# Mutating a minibinder against a Microcystis calcium-binding protein

The target is a calcium-binding protein from Microcystis.

Target sequence: MTGGSGRDFFRYNSRTEGIDTIADFNVLDDTILVSRSGFSGGLTVGTLLNTQFTTGTSATTSAHRFIYNASNGQLLYDIDGTGTTAASQIATLSPTLAVTASNFVVF

Starting binder sequence: GLLLNKLKKLSDGSWSAIFWNDEEDEVYIVDISKAISVEVIFDKNSETWIITGDDGNVKRRYIVKKSGEVIVRIL

Predicted starting complex, target first:
């Protein structure tokens, strides 16, 4: 997927939809939409909770769900954070973006 | 029902309202013209959202129905 100029929305209905590349994600205006039922893990409808997002290579708390790796652009989902379930990649964005929880909306 | 999941001000001053109809599993994106303030009201009886954007000169009202239909009026 290519985001283009202006605001764009990237919808994911489940954590197993395969891995998309979003070549020009605009952290100011773009939104990743994720299905609560398709992702599970205790997501709450609305803007993603700050406690459920982190940057880095892996979850560091049991509450983390989305992990953005600024070194390689990978976006991971971890259904239980530091639990026994390994994170899996859901998308690749550009590296070095200032992605935050506010870029995600849960439905 | 029709839920308003987020009202987001964009970098150009316009807004996006992100709705979800959880009965139909449909997401509706409503683009709102540039506005310095936005007021949001839910009318429970008609199950509609009413968004009023004010740019300091003109007010625009966006009536968002459960079907995803949007009616725009200049006030």
């Amino acid at each position: 997927m290519t985001g283009g100029s202006g605001r764009d929305f990237f919808r994911y209905n489940s954590r197993t939809e395969g891995i998309d590349t979003i070549a020009d994600f605009n952290v100011l205006d773009d939104t990743i939409l994720v299905s609560r039922s398709g992702f599970s893990g205790g997501l709450t409808v609305g803007t993603l909770l700050n406690t459920q997002f982190t940057t880095g290579t892996s979850a560091t708390t049991s509450a983390h769900r989305f992990i953005y790796n600024a070194s390689n652009g990978q976006l991971l989902y971890d259904i239980d954070g530091t639990g026994t379930t390994a994170a899996s990649q859901i998308a690749t964005l550009s590296p070095t973006l200032a992605v935050t929880a506010s870029n995600f909306v849960v439905f | 029902g029709l839920l308003l999941n987020k009202l987001k001000k964009l970098s150009d001053g316009s807004w996006s309202a992100i709705f979800w109809n959880d009965e139909e599993d449909e997401v509706y994106i409503v683009d709102i013209s540039k506005a310095i303030s936005v007021e949001v009201i839910f009318d429970k009886n008609s199950e509609t959202w009413i968004i009023t954007g004010d740019d300091g000169n003109v007010k625009r009202r966006y009536i968002v129905k459960k079907s995803g239909e949007v009616i725009v009026r200049i006030l």

All structures and outcomes here are computed predictions, and none has been tested at the bench.

## 1. K6E, D25H, V27L

The first mutant combines K6E, D25H and V27L. In the starting binder, K6 hydrogen-bonds to the backbone of target S102 and lies against V105, D25 forms a salt bridge and a backbone hydrogen bond with target R11, and V27 rests on target F107.

Predicted affinity decreases, so the starting design stays. E6 pairs with target R7 and L27 still meets F107, but H25 finds no steady partner. The binder also loses D31's salt bridge to R7 and W20's contact with target V45. Giving up R11 is a plausible cost, though the three mutations cannot be separated.

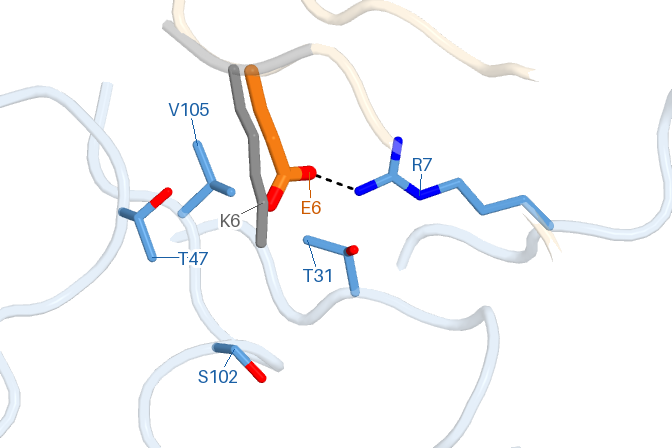
K6E near target R7, S102 and V105, with the old side chain in gray, the new one in orange and target residues in blue. Only one of the repeated predictions is pictured each time, with dashes for its possible hydrogen bonds; the text counts only contacts that most of the models share.

## 2. V27A

V27A trims the binder valine that sits against target F107. This mutant is far less likely to bind, by the model, and is dropped. It has no reliable placement on the target, so there are no new contacts to inspect. Alanine is probably too short to cover the aromatic ring.

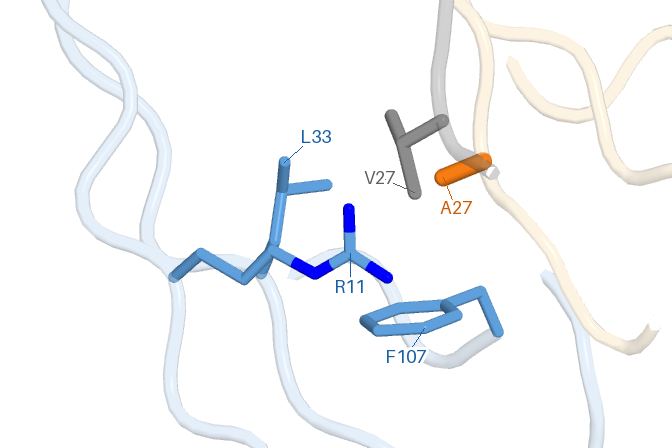
V27A beside target R11, L33 and F107.

## 3. I29V

I29V removes one methyl group from the third-strand isoleucine that leans on target F9. The predicted effect is strongly negative, and I29 stays. The model cannot settle on a bound arrangement, which suggests that the fit against F9 depends on isoleucine's full reach.

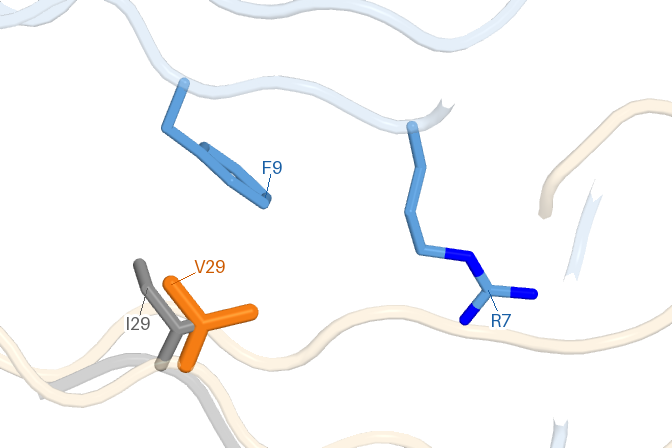
I29V with target R7 and F9.

## 4. N5L

N5L replaces an asparagine on the binder's first strand that hydrogen-bonds to the backbone of target V106. Predicted affinity increases, making this the best design so far.

L5 gives up that bond and nestles against target V105 and F107. Elsewhere, binder K8 gains a hydrogen bond to the backbone of target L28, and binder I18 leaves V105. Covering nonpolar surface is probably worth more here than a polar bond for which water can compete.

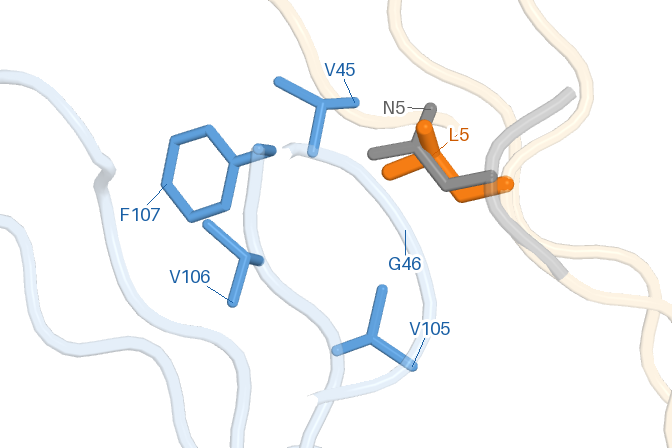
N5L among target V45, V105, V106 and F107.

## 5. L10V, I29K, D31E

L10V, I29K and D31E come together. Beforehand, binder L10 touches target R7 and D29, I29 covers target F9, and D31 forms a salt bridge with R7. The combination is computed to be highly unfavorable and is not kept.

Those contacts all survive, and K29 adds a hydrogen bond to the backbone of R7. Binder D12 also pairs with R7, while binder S16 loses its hydrogen bond to it. The contacts do not explain so large a drop, although placing a charged lysine against F9 and beside an arginine may be costly.

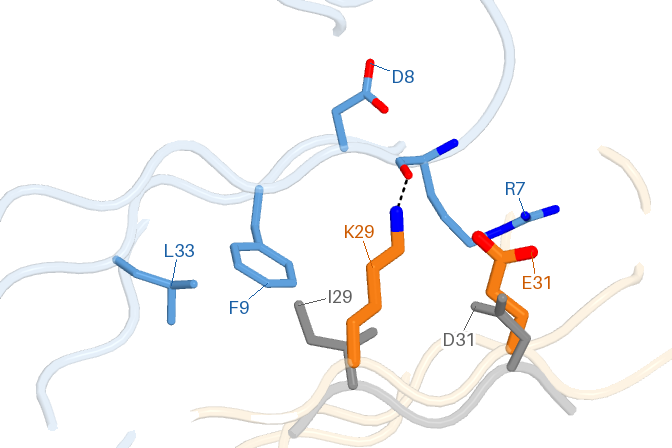
I29K and D31E near target R7, D8, F9 and L33.

## 6. L10Y, D12S, I29W

This mutant carries L10Y, D12S and I29W. Binder L10 lies against target R7 and D29, and I29 against target F9, while the loop residue D12 has no lasting contact. By the model, the mutant is less likely to bind, so the N5L design stands.

Y10 and W29 keep the same partners, and S12 stays free. Binder K8 trades the backbone of target L28 for target T31, and binder D25 gains a salt bridge to target R11. No contact clearly accounts for the loss; the bulky rings may simply fit less well.

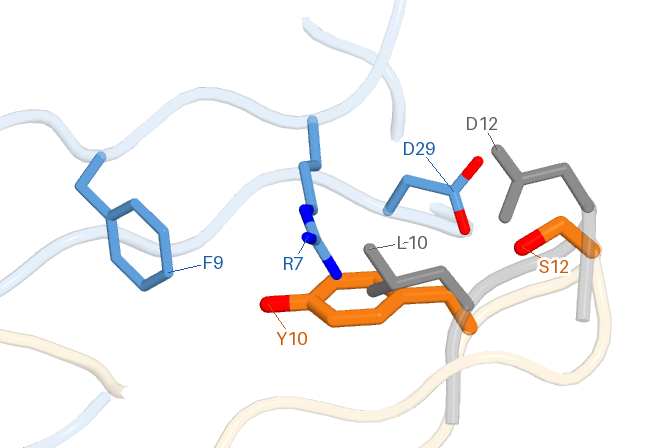
L10Y and D12S with target R7, F9 and D29.

## 7. K8M

K8M replaces a lysine that hydrogen-bonds to the backbones of target L28 and D30 and lies along target D29. The mutation is computed to be favorable and joins N5L in the best design so far.

M8 keeps the D29 contact without the hydrogen bonds. Binder D25 gains a salt bridge to target R11, and binder S16 loses its hydrogen bond to target R7. Methionine offers similar length without a charge, so it may be easier to bury.

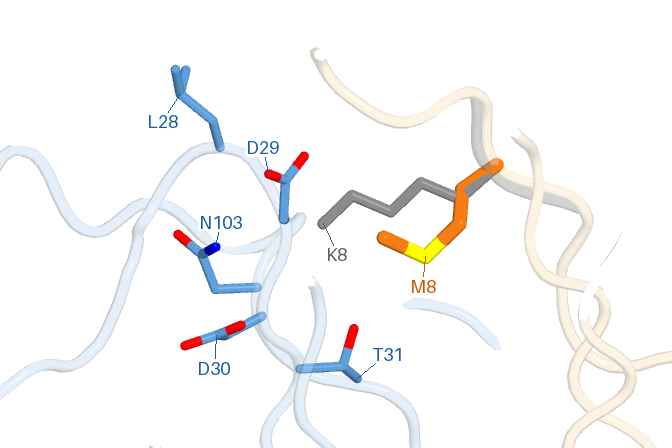
K8M beside target L28, D29, D30 and T31.

## 8. L10N, I18F, I29V

Next come L10N, I18F and I29V. Binder L10 contacts target R7 and D29, I18 sits on target F9 and L33, and I29 shares F9. Predicted affinity decreases sharply, and all three are discarded.

N10 touches R7 but loses D29, F18 extends to target T31, and V29 still reaches F9. Binder D12 and S14 pick up polar contacts with R7. I29V is a natural suspect given its effect alone, but the other mutations may contribute.

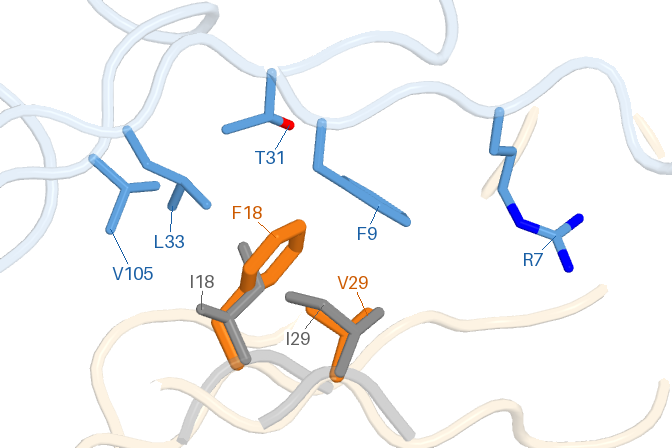
I18F and I29V near target F9, T31 and L33.

## 9. L5A, S11F, D25N

L5A, S11F and D25N alter separate parts of the interface. Binder L5 covers target V105 and F107, S11 touches target L28 and hydrogen-bonds to target D29, and D25 pairs with target R11.

The predicted effect is very negative, leaving the best design so far unchanged. No trustworthy complex emerges. Shrinking the leucine, swapping a hydroxyl for a ring and removing a charge could each be responsible.

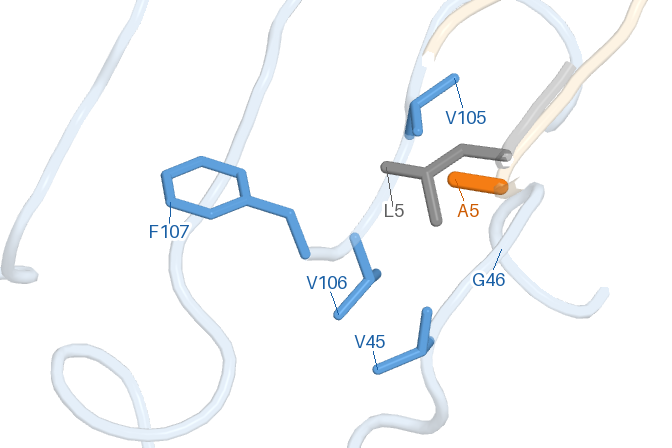
L5A with target V45, V105 and F107.

## 10. L5K

L5K alone puts a lysine where leucine meets target V105 and F107. The model finds this mutant much less likely to bind, and L5 is retained. The binder no longer docks convincingly, presumably because a charged group is poorly accommodated on this nonpolar patch.

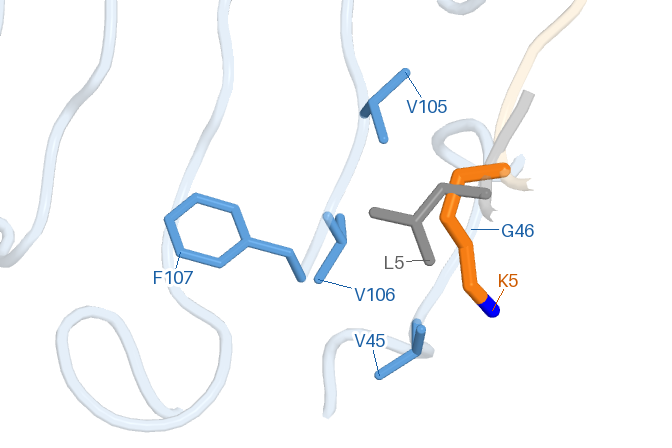
L5K near target V105, V106 and F107.

## 11. L5Q, S11K, I29V

Here L5Q is joined by S11K and I29V. The old binder residues contact target V105 and F107, target L28 and D29, and target F9, respectively. Together the mutations are computed to be strongly unfavorable, and none is carried forward.

The bound position is too uncertain to interpret. Since I29V is already damaging alone, this says little about glutamine at position 5 or lysine at position 11 individually.

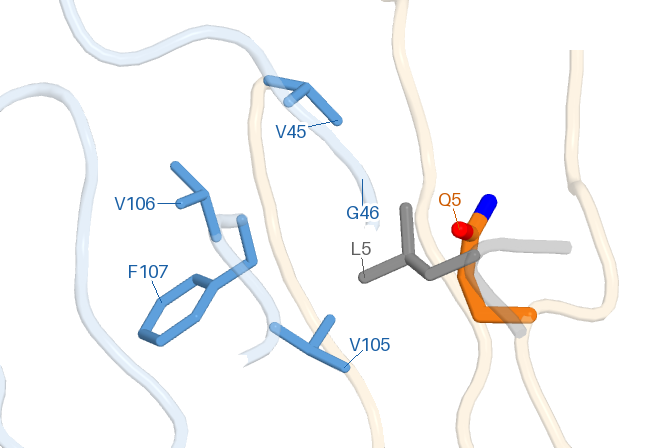
L5Q beside target V45, G46, V105 and F107.

## 12. S16A, F19V, V27I

This mutant combines S16A, F19V and V27I. On the binder's second strand, S16 only grazes target R7 and F9, and F19 makes no steady contact. V27, on the third strand, rests on target F107. The predicted effect is positive, and all three enter the best design so far.

I27 stays on F107, A16 brushes F9, and V19 remains out of contact. Binder M8 now reaches F9. Fuller coverage of F107 would fit the poor result for V27A, but nothing isolates V27I, and the second-strand mutations could act indirectly.

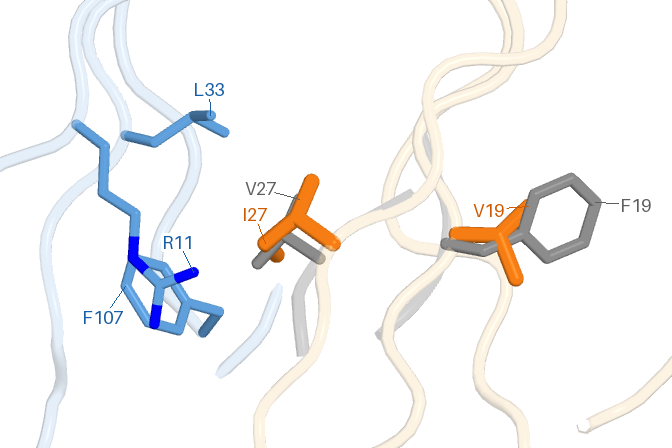
V27I and F19V with target R11, L33 and F107.

## 13. L5N

L5N restores the starting asparagine in place of the leucine on target V105 and F107. Predicted affinity decreases, so leucine stays.

The hydrogen bond to the backbone of target V106 returns, as does binder I18's contact with V105. This mirrors N5L in a different background and supports the inference that nonpolar packing is the better use of this position.

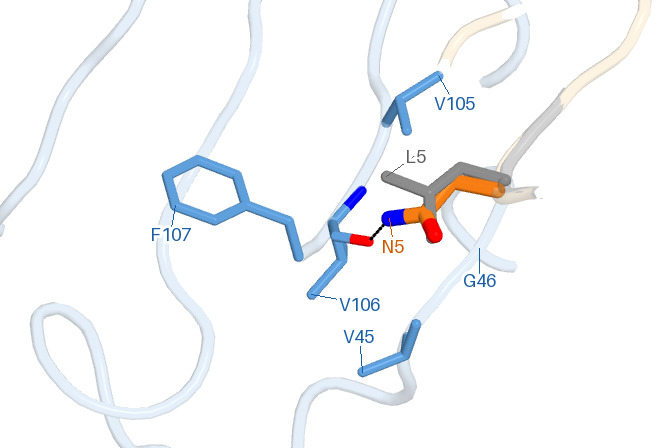
L5N among target V105, V106 and F107.

## 14. K6E, L10Y, D25P

The mutations are K6E, L10Y and D25P. Binder K6 contacts target V105 and the S102 backbone, L10 lies on target R7 and D29, and D25 pairs with target R11. By the model, binding becomes far less likely, and the mutant is set aside.

The binder shifts on the target. E6 hydrogen-bonds to target T47 and Y10 keeps its neighbors, but P25 loses R11. Binder M8, S11 and W20 come away from target F9, L28 and V45, respectively. Proline removes the charge and may distort the strand, making it a likely contributor.

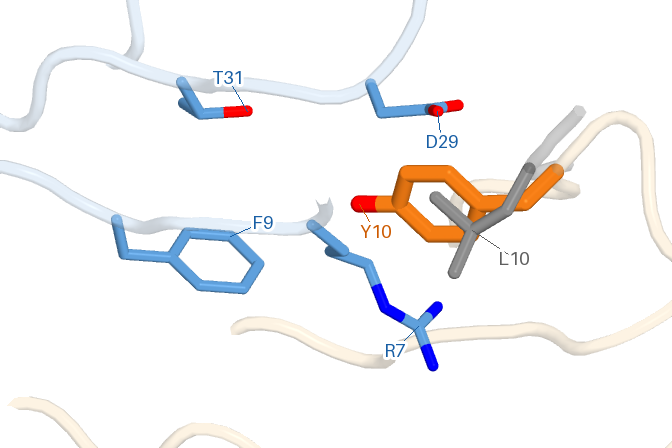
L10Y near target R7, F9, D29 and T31.

## 15. D25V

D25V changes only the aspartate that forms the salt bridge with target R11. There is a large decrease in predicted affinity, and D25 is kept.

The model offers no dependable binding geometry. Valine generally suits a strand, so the missing carboxylate is the likelier cause. This agrees with the losses in the mutants containing D25H, D25N and D25P.

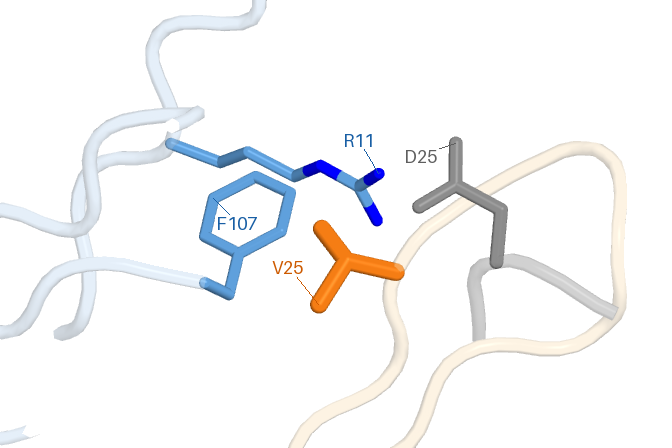
D25V, with the mutant laid onto the earlier design's pose, beside target R11 and F107.

## 16. L5I

L5I exchanges the leucine on target V105 and F107 for its isomer. The swap is computed to be unfavorable and is not adopted.

I5 keeps those partners and adds target V45, while binder I18 regains V105, so the contacts do not explain the decline. Branching closer to the backbone may give a less comfortable fit.

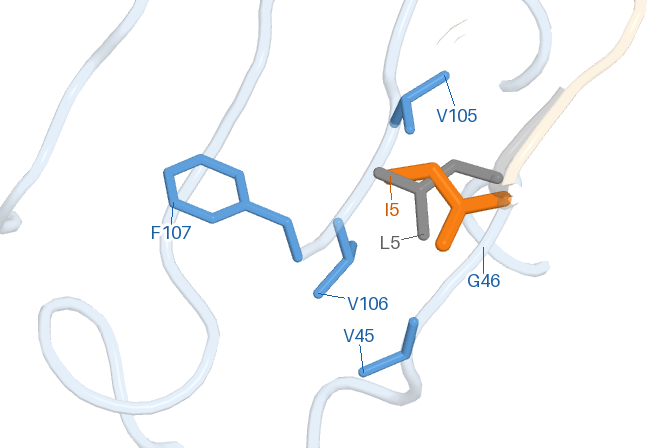
L5I with target V45, V105 and F107.

## What this target wants from a binder

The best design overall is mutant 12, which carries N5L, K8M, S16A, F19V and V27I. It is far more likely to bind than the starting design, by the model, and its interface is predicted with confidence.

Final binder sequence: GLLLLKLMKLSDGSWAAIVWNDEEDEIYIVDISKAISVEVIFDKNSETWIITGDDGNVKRRYIVKKSGEVIVRIL

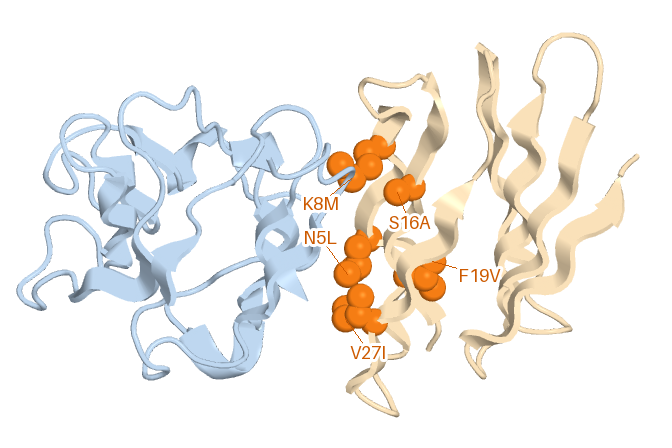
The final complex, with the target in pale blue, the binder in pale orange and side chains that differ from the start as orange spheres.

The predictions favor a nonpolar sheet face over target F9, L33, V45, V105 and F107. Binder L5, W20 and I27 gather around F107, while M8, I18 and I29 surround F9. Single mutations support leucine at position 5, methionine over lysine at 8 and isoleucine over valine at 29. Position 27 appears to need more than alanine, with isoleucine favored only as part of a group.

Around that face, the predictions favor polar partners, most clearly binder D25 opposite target R11. The final binder also keeps D31 paired with target R7, L10 against target R7 and D29, S11 hydrogen-bonded to D29, and K6 on the backbone of target S102, although none of these is tested alone.

They argue against a charged or polar residue at position 5, shorter side chains at 27 or 29, and removing the acid at 25. Extra contacts do not guarantee higher predicted affinity, and even the difference between leucine and isoleucine can matter on this surface.